# Side-chain variants of a minibinder against a DUF2155 protein

The target was a DUF2155 domain-containing protein from Rhodobacterales.

Target sequence: MRLRAALCAALLAVPAAAQEQVSHGTGAILRALDKVTGKVTDLDLPTNARMTFGRIEIVMTDCRFPEGNPSGDAYAFLEITEVGQEAPVFSGWMIASSPALSAMDHARYDVWVLRCTTI

Starting binder sequence: SEFREALKRAHDRLLAYYRELYDRLMDVEDRLEAVPSGSSAARKLKRRRRRILRELEETRATLKVMEEIAQQ

Predicted structure:
Amino acid sequence: MRLRAALCAALLAVPAAAQEQVSHGTGAILRALDKVTGKVTDLDLPTNARMTFGRIEIVMTDCRFPEGNPSGDAYAFLEITEVGQEAPVFSGWMIASSPALSAMDHARYDVWVLRCTTI
Amino acid sequence: SEFREALKRAHDRLLAYYRELYDRLMDVEDRLEAVPSGSSAARKLKRRRRRILRELEETRATLKVMEEIAQQ
Repeated sequence: MRLRAALCAALLAVPAAAQEQVSHGTGAILRALDKVTGKVTDLDLPTNARMTFGRIEIVMTDCRFPEGNPSGDAYAFLEITEVGQEAPVFSGWMIASSPALSAMDHARYDVWVLRCTTI
Repeated sequence: SEFREALKRAHDRLLAYYRELYDRLMDVEDRLEAVPSGSSAARKLKRRRRRILRELEETRATLKVMEEIAQQ
């Protein structure tokens, strides 16, 4: 049992009737960087859409955010594949407020979730 | 604890700086498109870009340490 998880739960431990719930976006804003060239752009990626940045292809399959506070934090499930390869170079959740903890481990490209979008 | 709260505040400030570094990088790229390649202005902008990229890498490394400690 992690003491830090307990403290985070305590900060979110409101009465059950007022407990914050998550909502799902219809997309996400991602930030992509090519560390070699310095090219940087924000990608407006609808859920399940596929976008290419340089030599990586990105699909976001779910974006979650606190209900009632869509600018608070964001969890995005990303699958990222290098062009010409079948196995993903990243598959998992990224967290907007903790960009380094779940970062893609790639020598050239970086991808970060900024927020979920709706509509 | 006071330590974990101070760590969170330091992380929040550094995250804001990390976001600003990206905004500065986007601005540099926009300005580079507006000047002739090989010009004096382009060379200054390319030096600024290299400095921003280095600072992004350093800031991200510091954020990773803070986030790993906070996870414990």

All structures and binding changes were computed by a structure prediction model, and none was measured.

## 1. Y22E/A70E

In the starting design, the first reference, Y22 on binder helix 1 lay against target R31, L33, V40 and W112, while A70 on helix 2 had no stable contact. Y22E/A70E was predicted to weaken binding greatly, and the variant could not be placed reliably on the target. Exchanging an aromatic ring for a charge on a largely nonpolar patch was the likelier cause, although the edits were not separated.

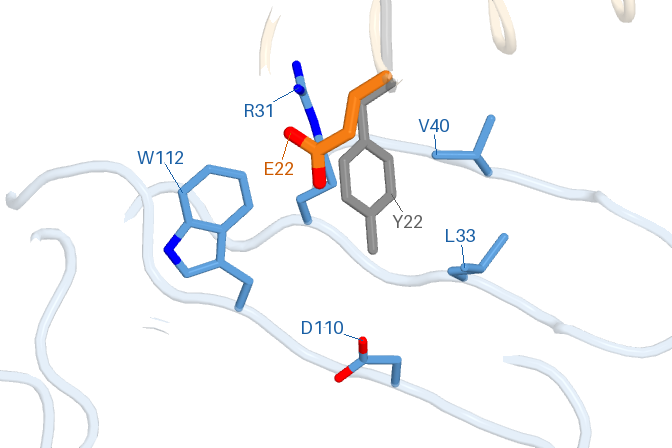
Y22E laid onto the reference pose, with the old side chain gray, the new one orange, and target R31, L33, V40, D110 and W112 blue. Throughout, dashed lines are the polar contacts of just the one model drawn; a bond that most other predictions lack is treated as absent in the text.

## 2. L25T

L25T replaced a helix 1 leucine that rested on target V40. The edit was predicted to be damaging, and no dependable pose emerged. The short, branched threonine may have given up the leucine's packing without supplying anything in return.

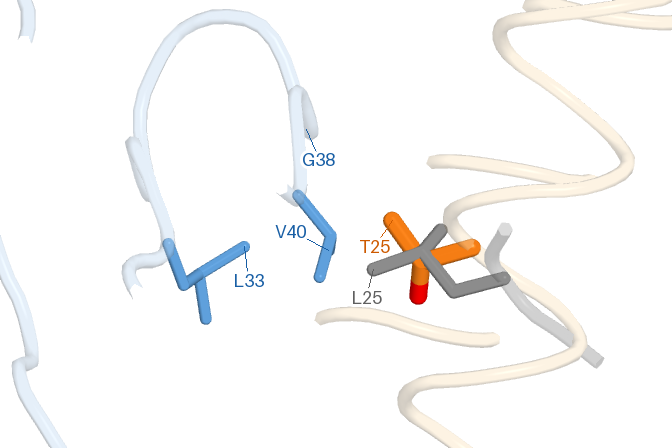
L25T beside target L33, G38 and V40.

## 3. E67N

Binder E67, on helix 2, fitted against target loop residues S98, A100 and L101 and hydrogen-bonded to the backbone of A100 and L101. E67N was predicted to be severely damaging. The binding mode became uncertain, perhaps because a neutral amide accepts backbone hydrogen bonds less strongly than a carboxylate.

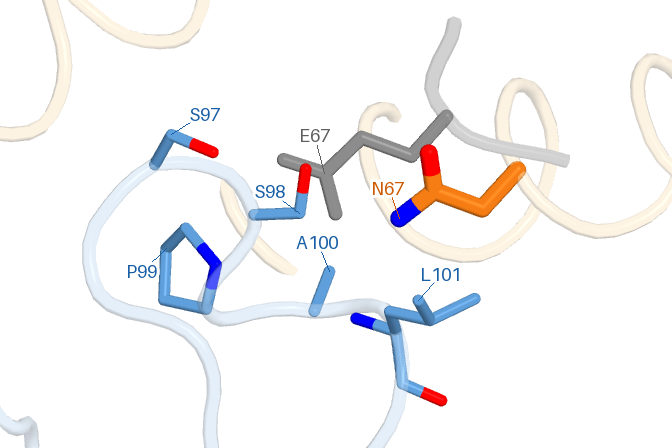
E67N at the target loop from S97 to L101.

## 4. L15V

L15V shortened a helix 1 side chain that touched target S97, P99 and W112. It was predicted to strengthen binding greatly, and the variant became the reference. V15 touched only P99; elsewhere, binder Y18 gained a hydrogen bond to target D110, and binder K64 lost contact with target A100. The smaller side chain may have let the helix settle more comfortably against the target.

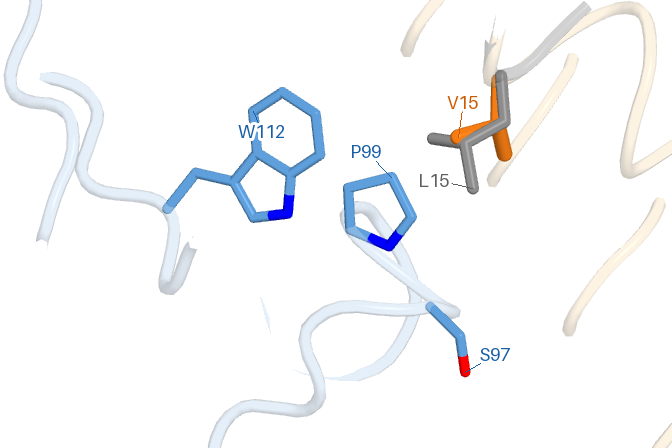
L15V with target S97, P99 and W112.

## 5. E67M

E67M put methionine in place of the glutamate that bonded to the backbone of target A100 and L101. Predicted binding weakened sharply, leaving no well-defined pose. Methionine has ample reach but is uncharged and a poor hydrogen-bond acceptor, which suggested that packing alone could not satisfy this loop.

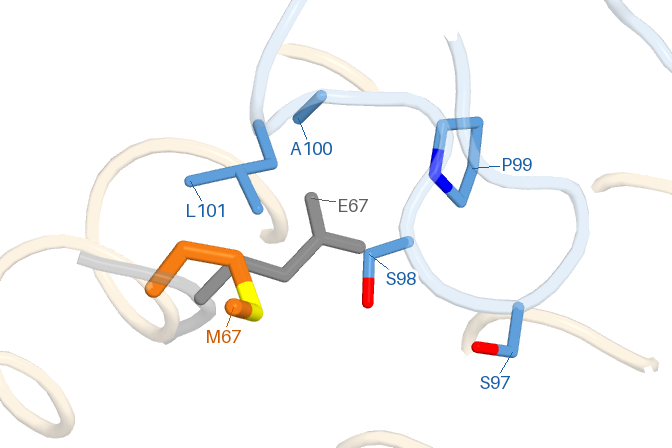
E67M beside target residues S97 to L101.

## 6. R49H/E68Y

On helix 2, R49 lay against target T37 and hydrogen-bonded to its backbone, while E68 only grazed target L101. R49H/E68Y was predicted to be strongly damaging. H49 packed and bonded at target G38 instead, and Y68 remained peripheral. Binder E29 exchanged its packing against G38 for a hydrogen bond to the backbone of target V40. The rearrangement pointed toward the histidine, but this pair alone could not assign the loss.

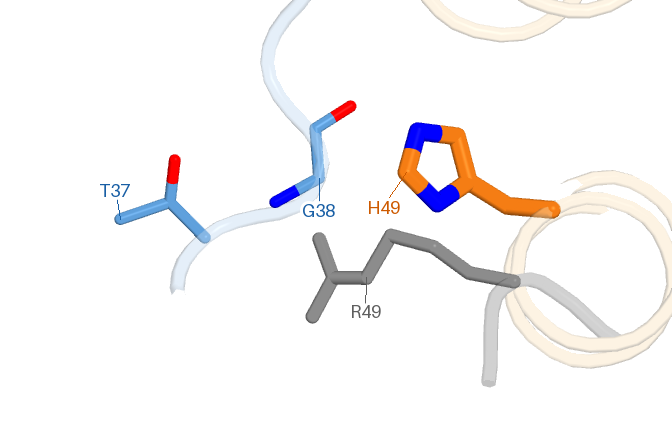
R49H with target T37 and G38.

## 7. L63H

L63H altered a helix 2 leucine that made only glancing contact with target P99 and A100. The edit was predicted to weaken binding greatly, and the complex could not be modelled with confidence. Such marginal contacts did not explain the loss, although a polar ring might fit poorly so near the loop.

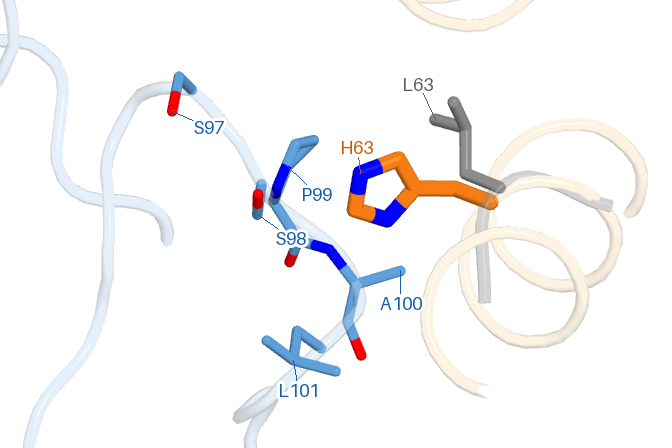
L63H laid onto the reference pose, beside target S97 to L101.

## 8. R60K

R60, on helix 2, formed a salt bridge with target D110 and a hydrogen bond to the backbone of target M104, but lay near the positive charge of target K35. R60K was predicted to be advantageous and joined L15V in the reference. Lysine kept the salt bridge and rested against target A100, while the M104 bond and the close approach to K35 disappeared. Reduced repulsion and added packing plausibly outweighed the lost bond.

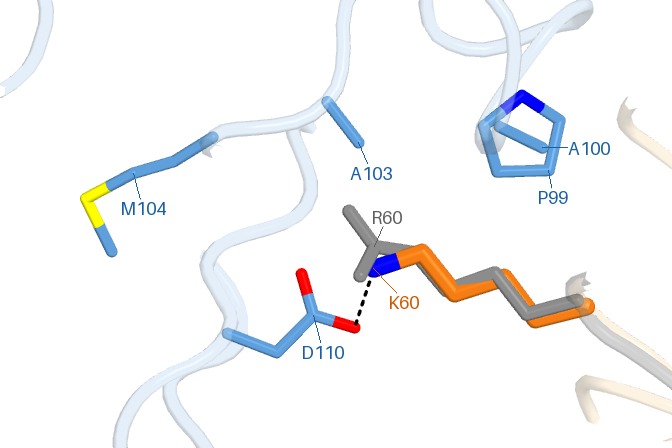
R60K among target P99, A100, A103, M104 and D110.

## 9. Y22R/M26R

Y22R/M26R changed both the helix 1 tyrosine covering target R31, L33, V40 and W112 and a methionine touching V40. A large loss of binding was predicted. R22 retained only W112, while R26 lay against R31 and bonded to the V40 backbone. New polar contacts, including a salt bridge from binder D23 to target R31, came alongside lost packing by binder R19, L53 and K60. Charged side chains probably served this nonpolar patch poorly, though neither edit was isolated.

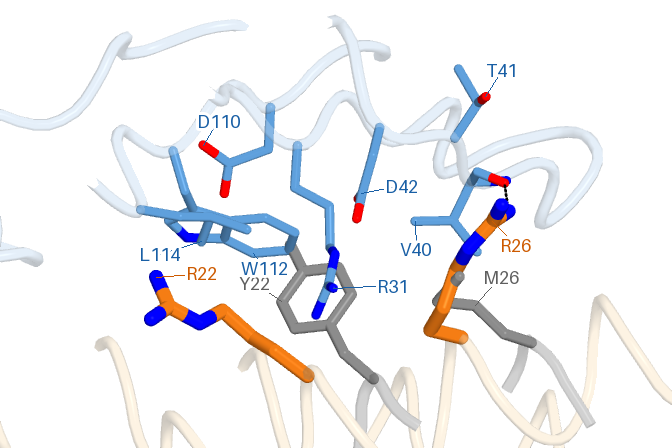
Y22R/M26R facing target R31, V40, D42 and W112.

## 10. M26A

M26A trimmed the methionine resting on target V40 to a methyl side chain. This was predicted to weaken binding. A26 made no lasting contact, and binder K60 lost its packing against target A100. Alanine was presumably too short to reach the target strand.

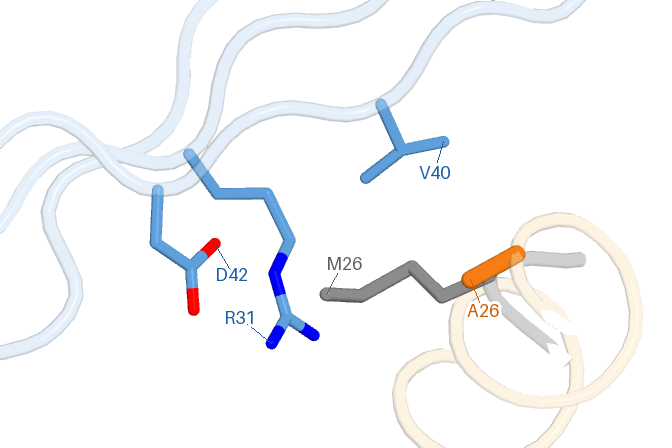
M26A opposite target R31, V40 and D42.

## 11. M26S

M26S placed a small polar residue where the same methionine had met target V40. The variant was predicted to be damaging. Serine did not engage the target, although binder D23 gained a salt bridge to target R31, and binder L25 and R49 gained packing against target G38 and T37, respectively. These additions apparently could not replace the methionine's nonpolar contact.

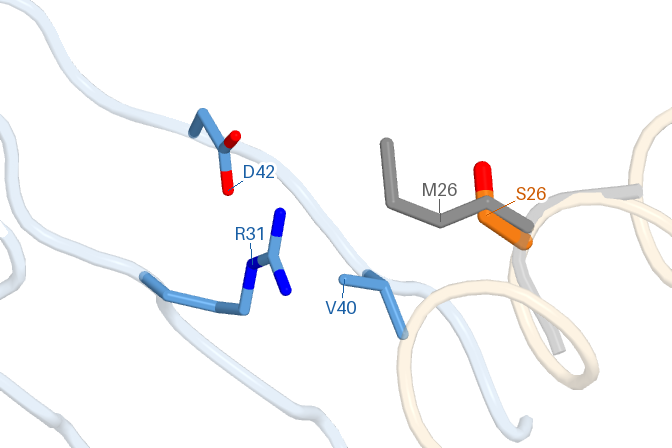
M26S opposite target R31, V40 and D42.

## 12. L25N/R49Q

In the reference, binder L25 touched target V40 and binder R49 bonded to the backbone of target T37. L25N/R49Q was predicted to be tolerated, with binding essentially unchanged, and was not carried forward. Both new amides hydrogen-bonded to the backbone of target G38. These bonds may have offset the lost contacts, or a benefit from one edit may have masked a cost from the other.

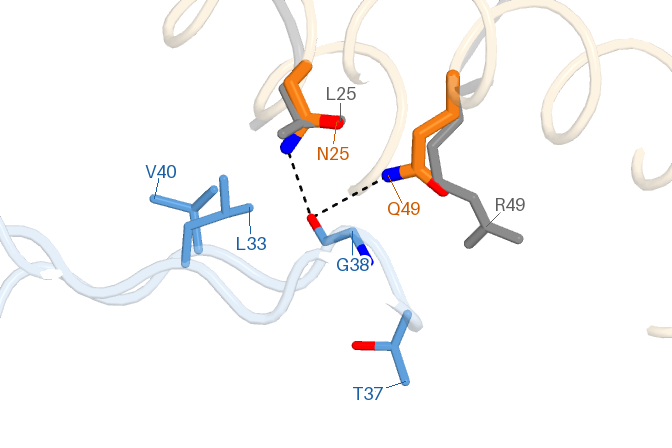
L25N/R49Q with target L33, T37, G38 and V40.

## 13. E57K

E57K reversed the charge of a helix 2 residue that formed a salt bridge with target K35. The predicted effect was neutral, and the reference was kept. K57 had no persistent partner, while binder D23 gained a salt bridge to target R31. The original bridge may have contributed little, as is common for ion pairs exposed to water, or the new one may have compensated.

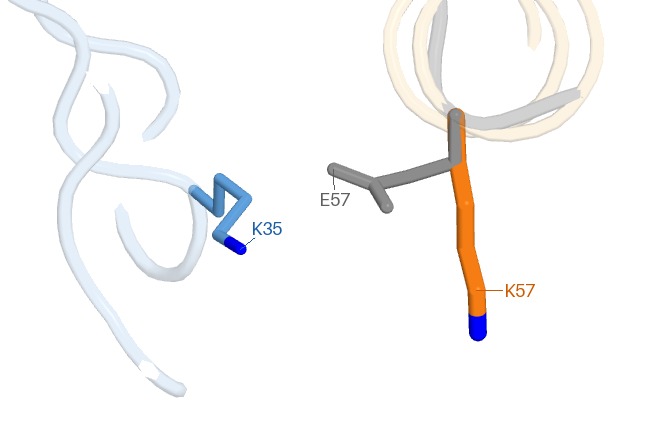
E57K near target K35.

## 14. Y18V

Y18, on helix 1, lay against target P99 and W112. Y18V was predicted to be highly damaging. Valine kept only the W112 contact; binder V15 also reached W112, and binder K60 lost target A100. The broad aromatic ring was probably needed to span the loop proline and the strand tryptophan.

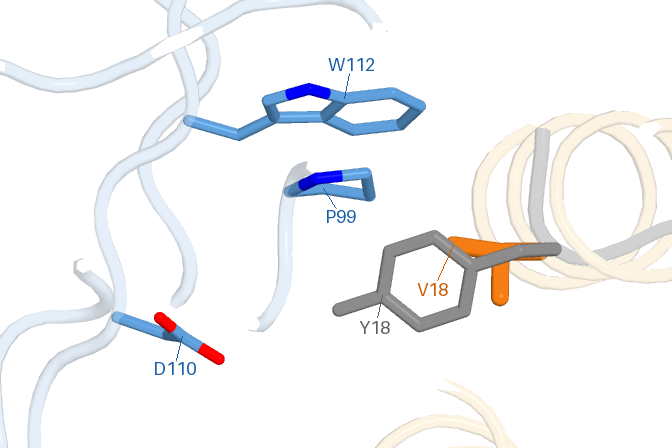
Y18V with target P99, D110 and W112.

## 15. E29N/R49Q

E29, on helix 1, only brushed target G38 and K39, while R49 on helix 2 bonded to the backbone of target T37. E29N/R49Q was predicted to strengthen binding, and both edits entered the reference alongside L15V and R60K. N29 formed a hydrogen bond to the G38 backbone, and Q49 preserved the bond to T37. Neutral amides appeared well suited to this stretch of backbone, but the gain could be credited only to the pair.

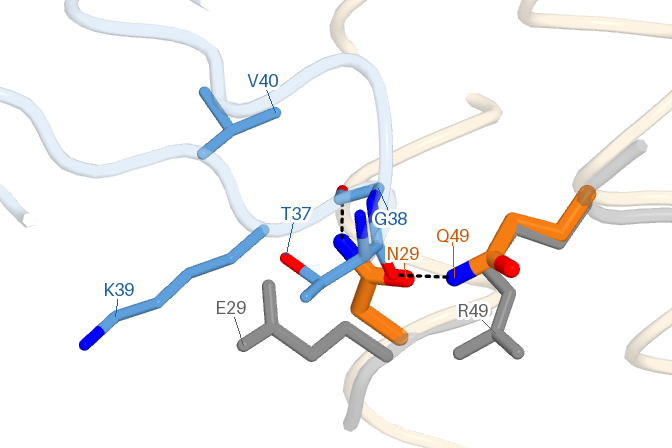
E29N/R49Q along target T37, G38, K39 and V40.

## 16. E68W

E68W introduced a bulky ring on helix 2 where glutamate had scarcely reached target L101. It was predicted to be tolerated without benefit and was not retained. Tryptophan found no stable contact, suggesting that this position lay outside the working interface.

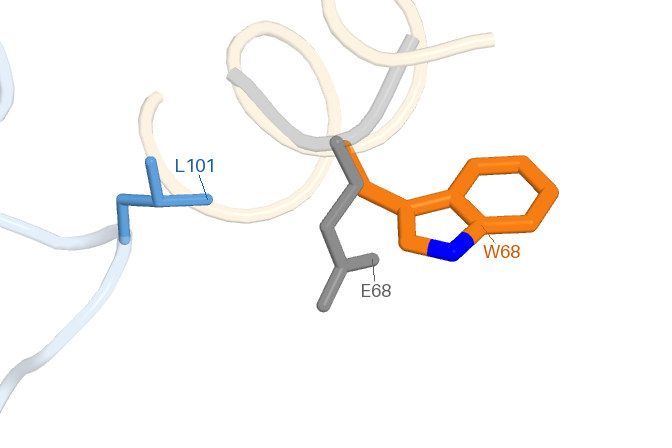
E68W near target L101.

## 17. N29I

N29I replaced the asparagine bonded to the backbone of target G38 with a nonpolar residue. Binding was predicted to weaken greatly. I29 lay against target R31 and V40, and binder Q49 moved its backbone hydrogen bond from target T37 to G38. An isoleucine side chain cannot form hydrogen bonds, and its new packing seemed a poor substitute for the polar anchor.

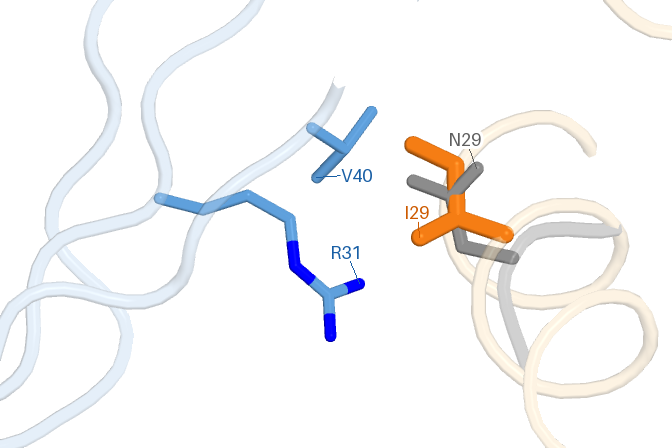
N29I with target R31 and V40, the reference binder laid onto the new pose.

## 18. E68Y

E68Y, now made alone, changed the glutamate at the fringe of target L101. Predicted binding was about the same, so the reference stood. Y68 remained marginal, while binder Y18 gained a hydrogen bond to target D110 and binder K64 touched L101. This tolerance further implicated R49H in variant 6, although the reference had changed in between.

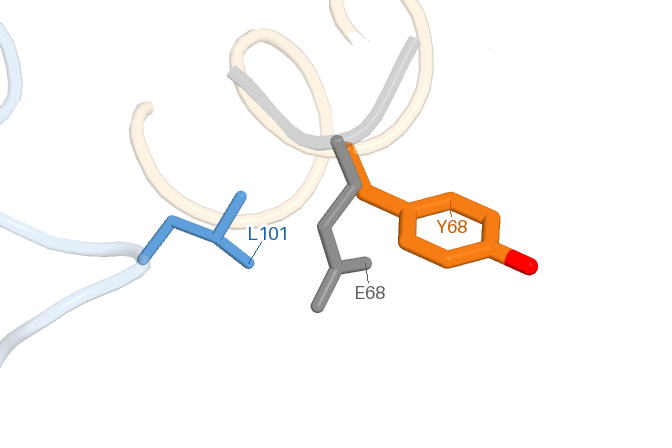
E68Y near target L101.

## 19. E67D

E67D shortened the acidic side chain that touched target S98, A100 and L101 and bonded to the loop backbone. The edit was predicted to be tolerated, with no clear gain, and was not adopted. D67 kept its packing and backbone bond at L101 only. Binder H11 reached target S98 and binder R19 bonded to the backbone of target A96, while binder Q71 lost L101. Set against asparagine and methionine, aspartate suggested that the carboxylate mattered more than side-chain length.

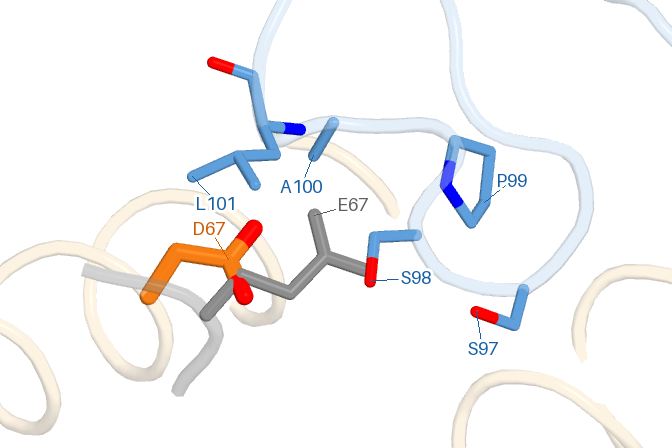
E67D at the target loop from S97 to L101.

## The final design and what the predictions favored

The best design was variant 15, which carried L15V/E29N/R49Q/R60K. Its interface was modelled with confidence, and it was predicted to bind far better than the starting design.

Final binder sequence: SEFREALKRAHDRLVAYYRELYDRLMDVNDRLEAVPSGSSAARKLKRRQRRILRELEETKATLKVMEEIAQQ

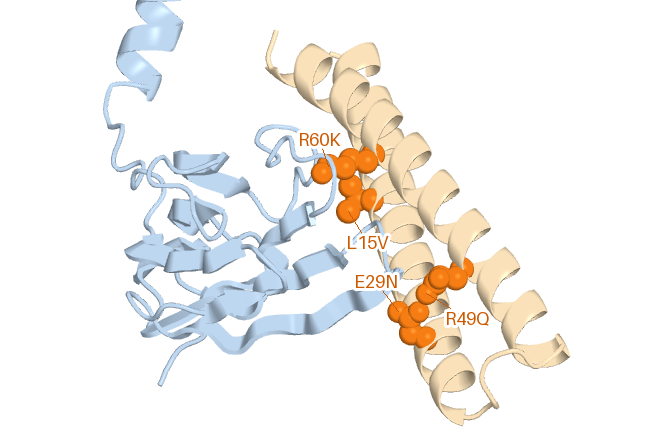
The final complex, with the target pale blue, the binder pale orange and the side chains of L15V/E29N/R49Q/R60K as orange spheres.

The predictions favored an aromatic and nonpolar center on binder helix 1. Y18 spanned target P99 and W112, Y22 covered target R31, L33, V40 and W112, and L25 and M26 met V40. Beside them, compact valine was preferred to leucine at position 15. Small residues at 26, valine at 18 and threonine at 25 were disfavored, as were both paired variants that put a charge at 22.

Around this center, the predictions favored polar groups matched to the target's backbone: a carboxylate at binder position 67 for the A100–L101 loop, and the amide pair N29 and Q49 for target G38 and T37. Lysine was preferred to arginine at binder position 60, opposite target D110. Binder positions 57 and 68 accepted the substitutions tried there alone. The other changes to avoid, as modelled, were a neutral residue at 67, isoleucine at 29, histidine at 63 and probably histidine at 49.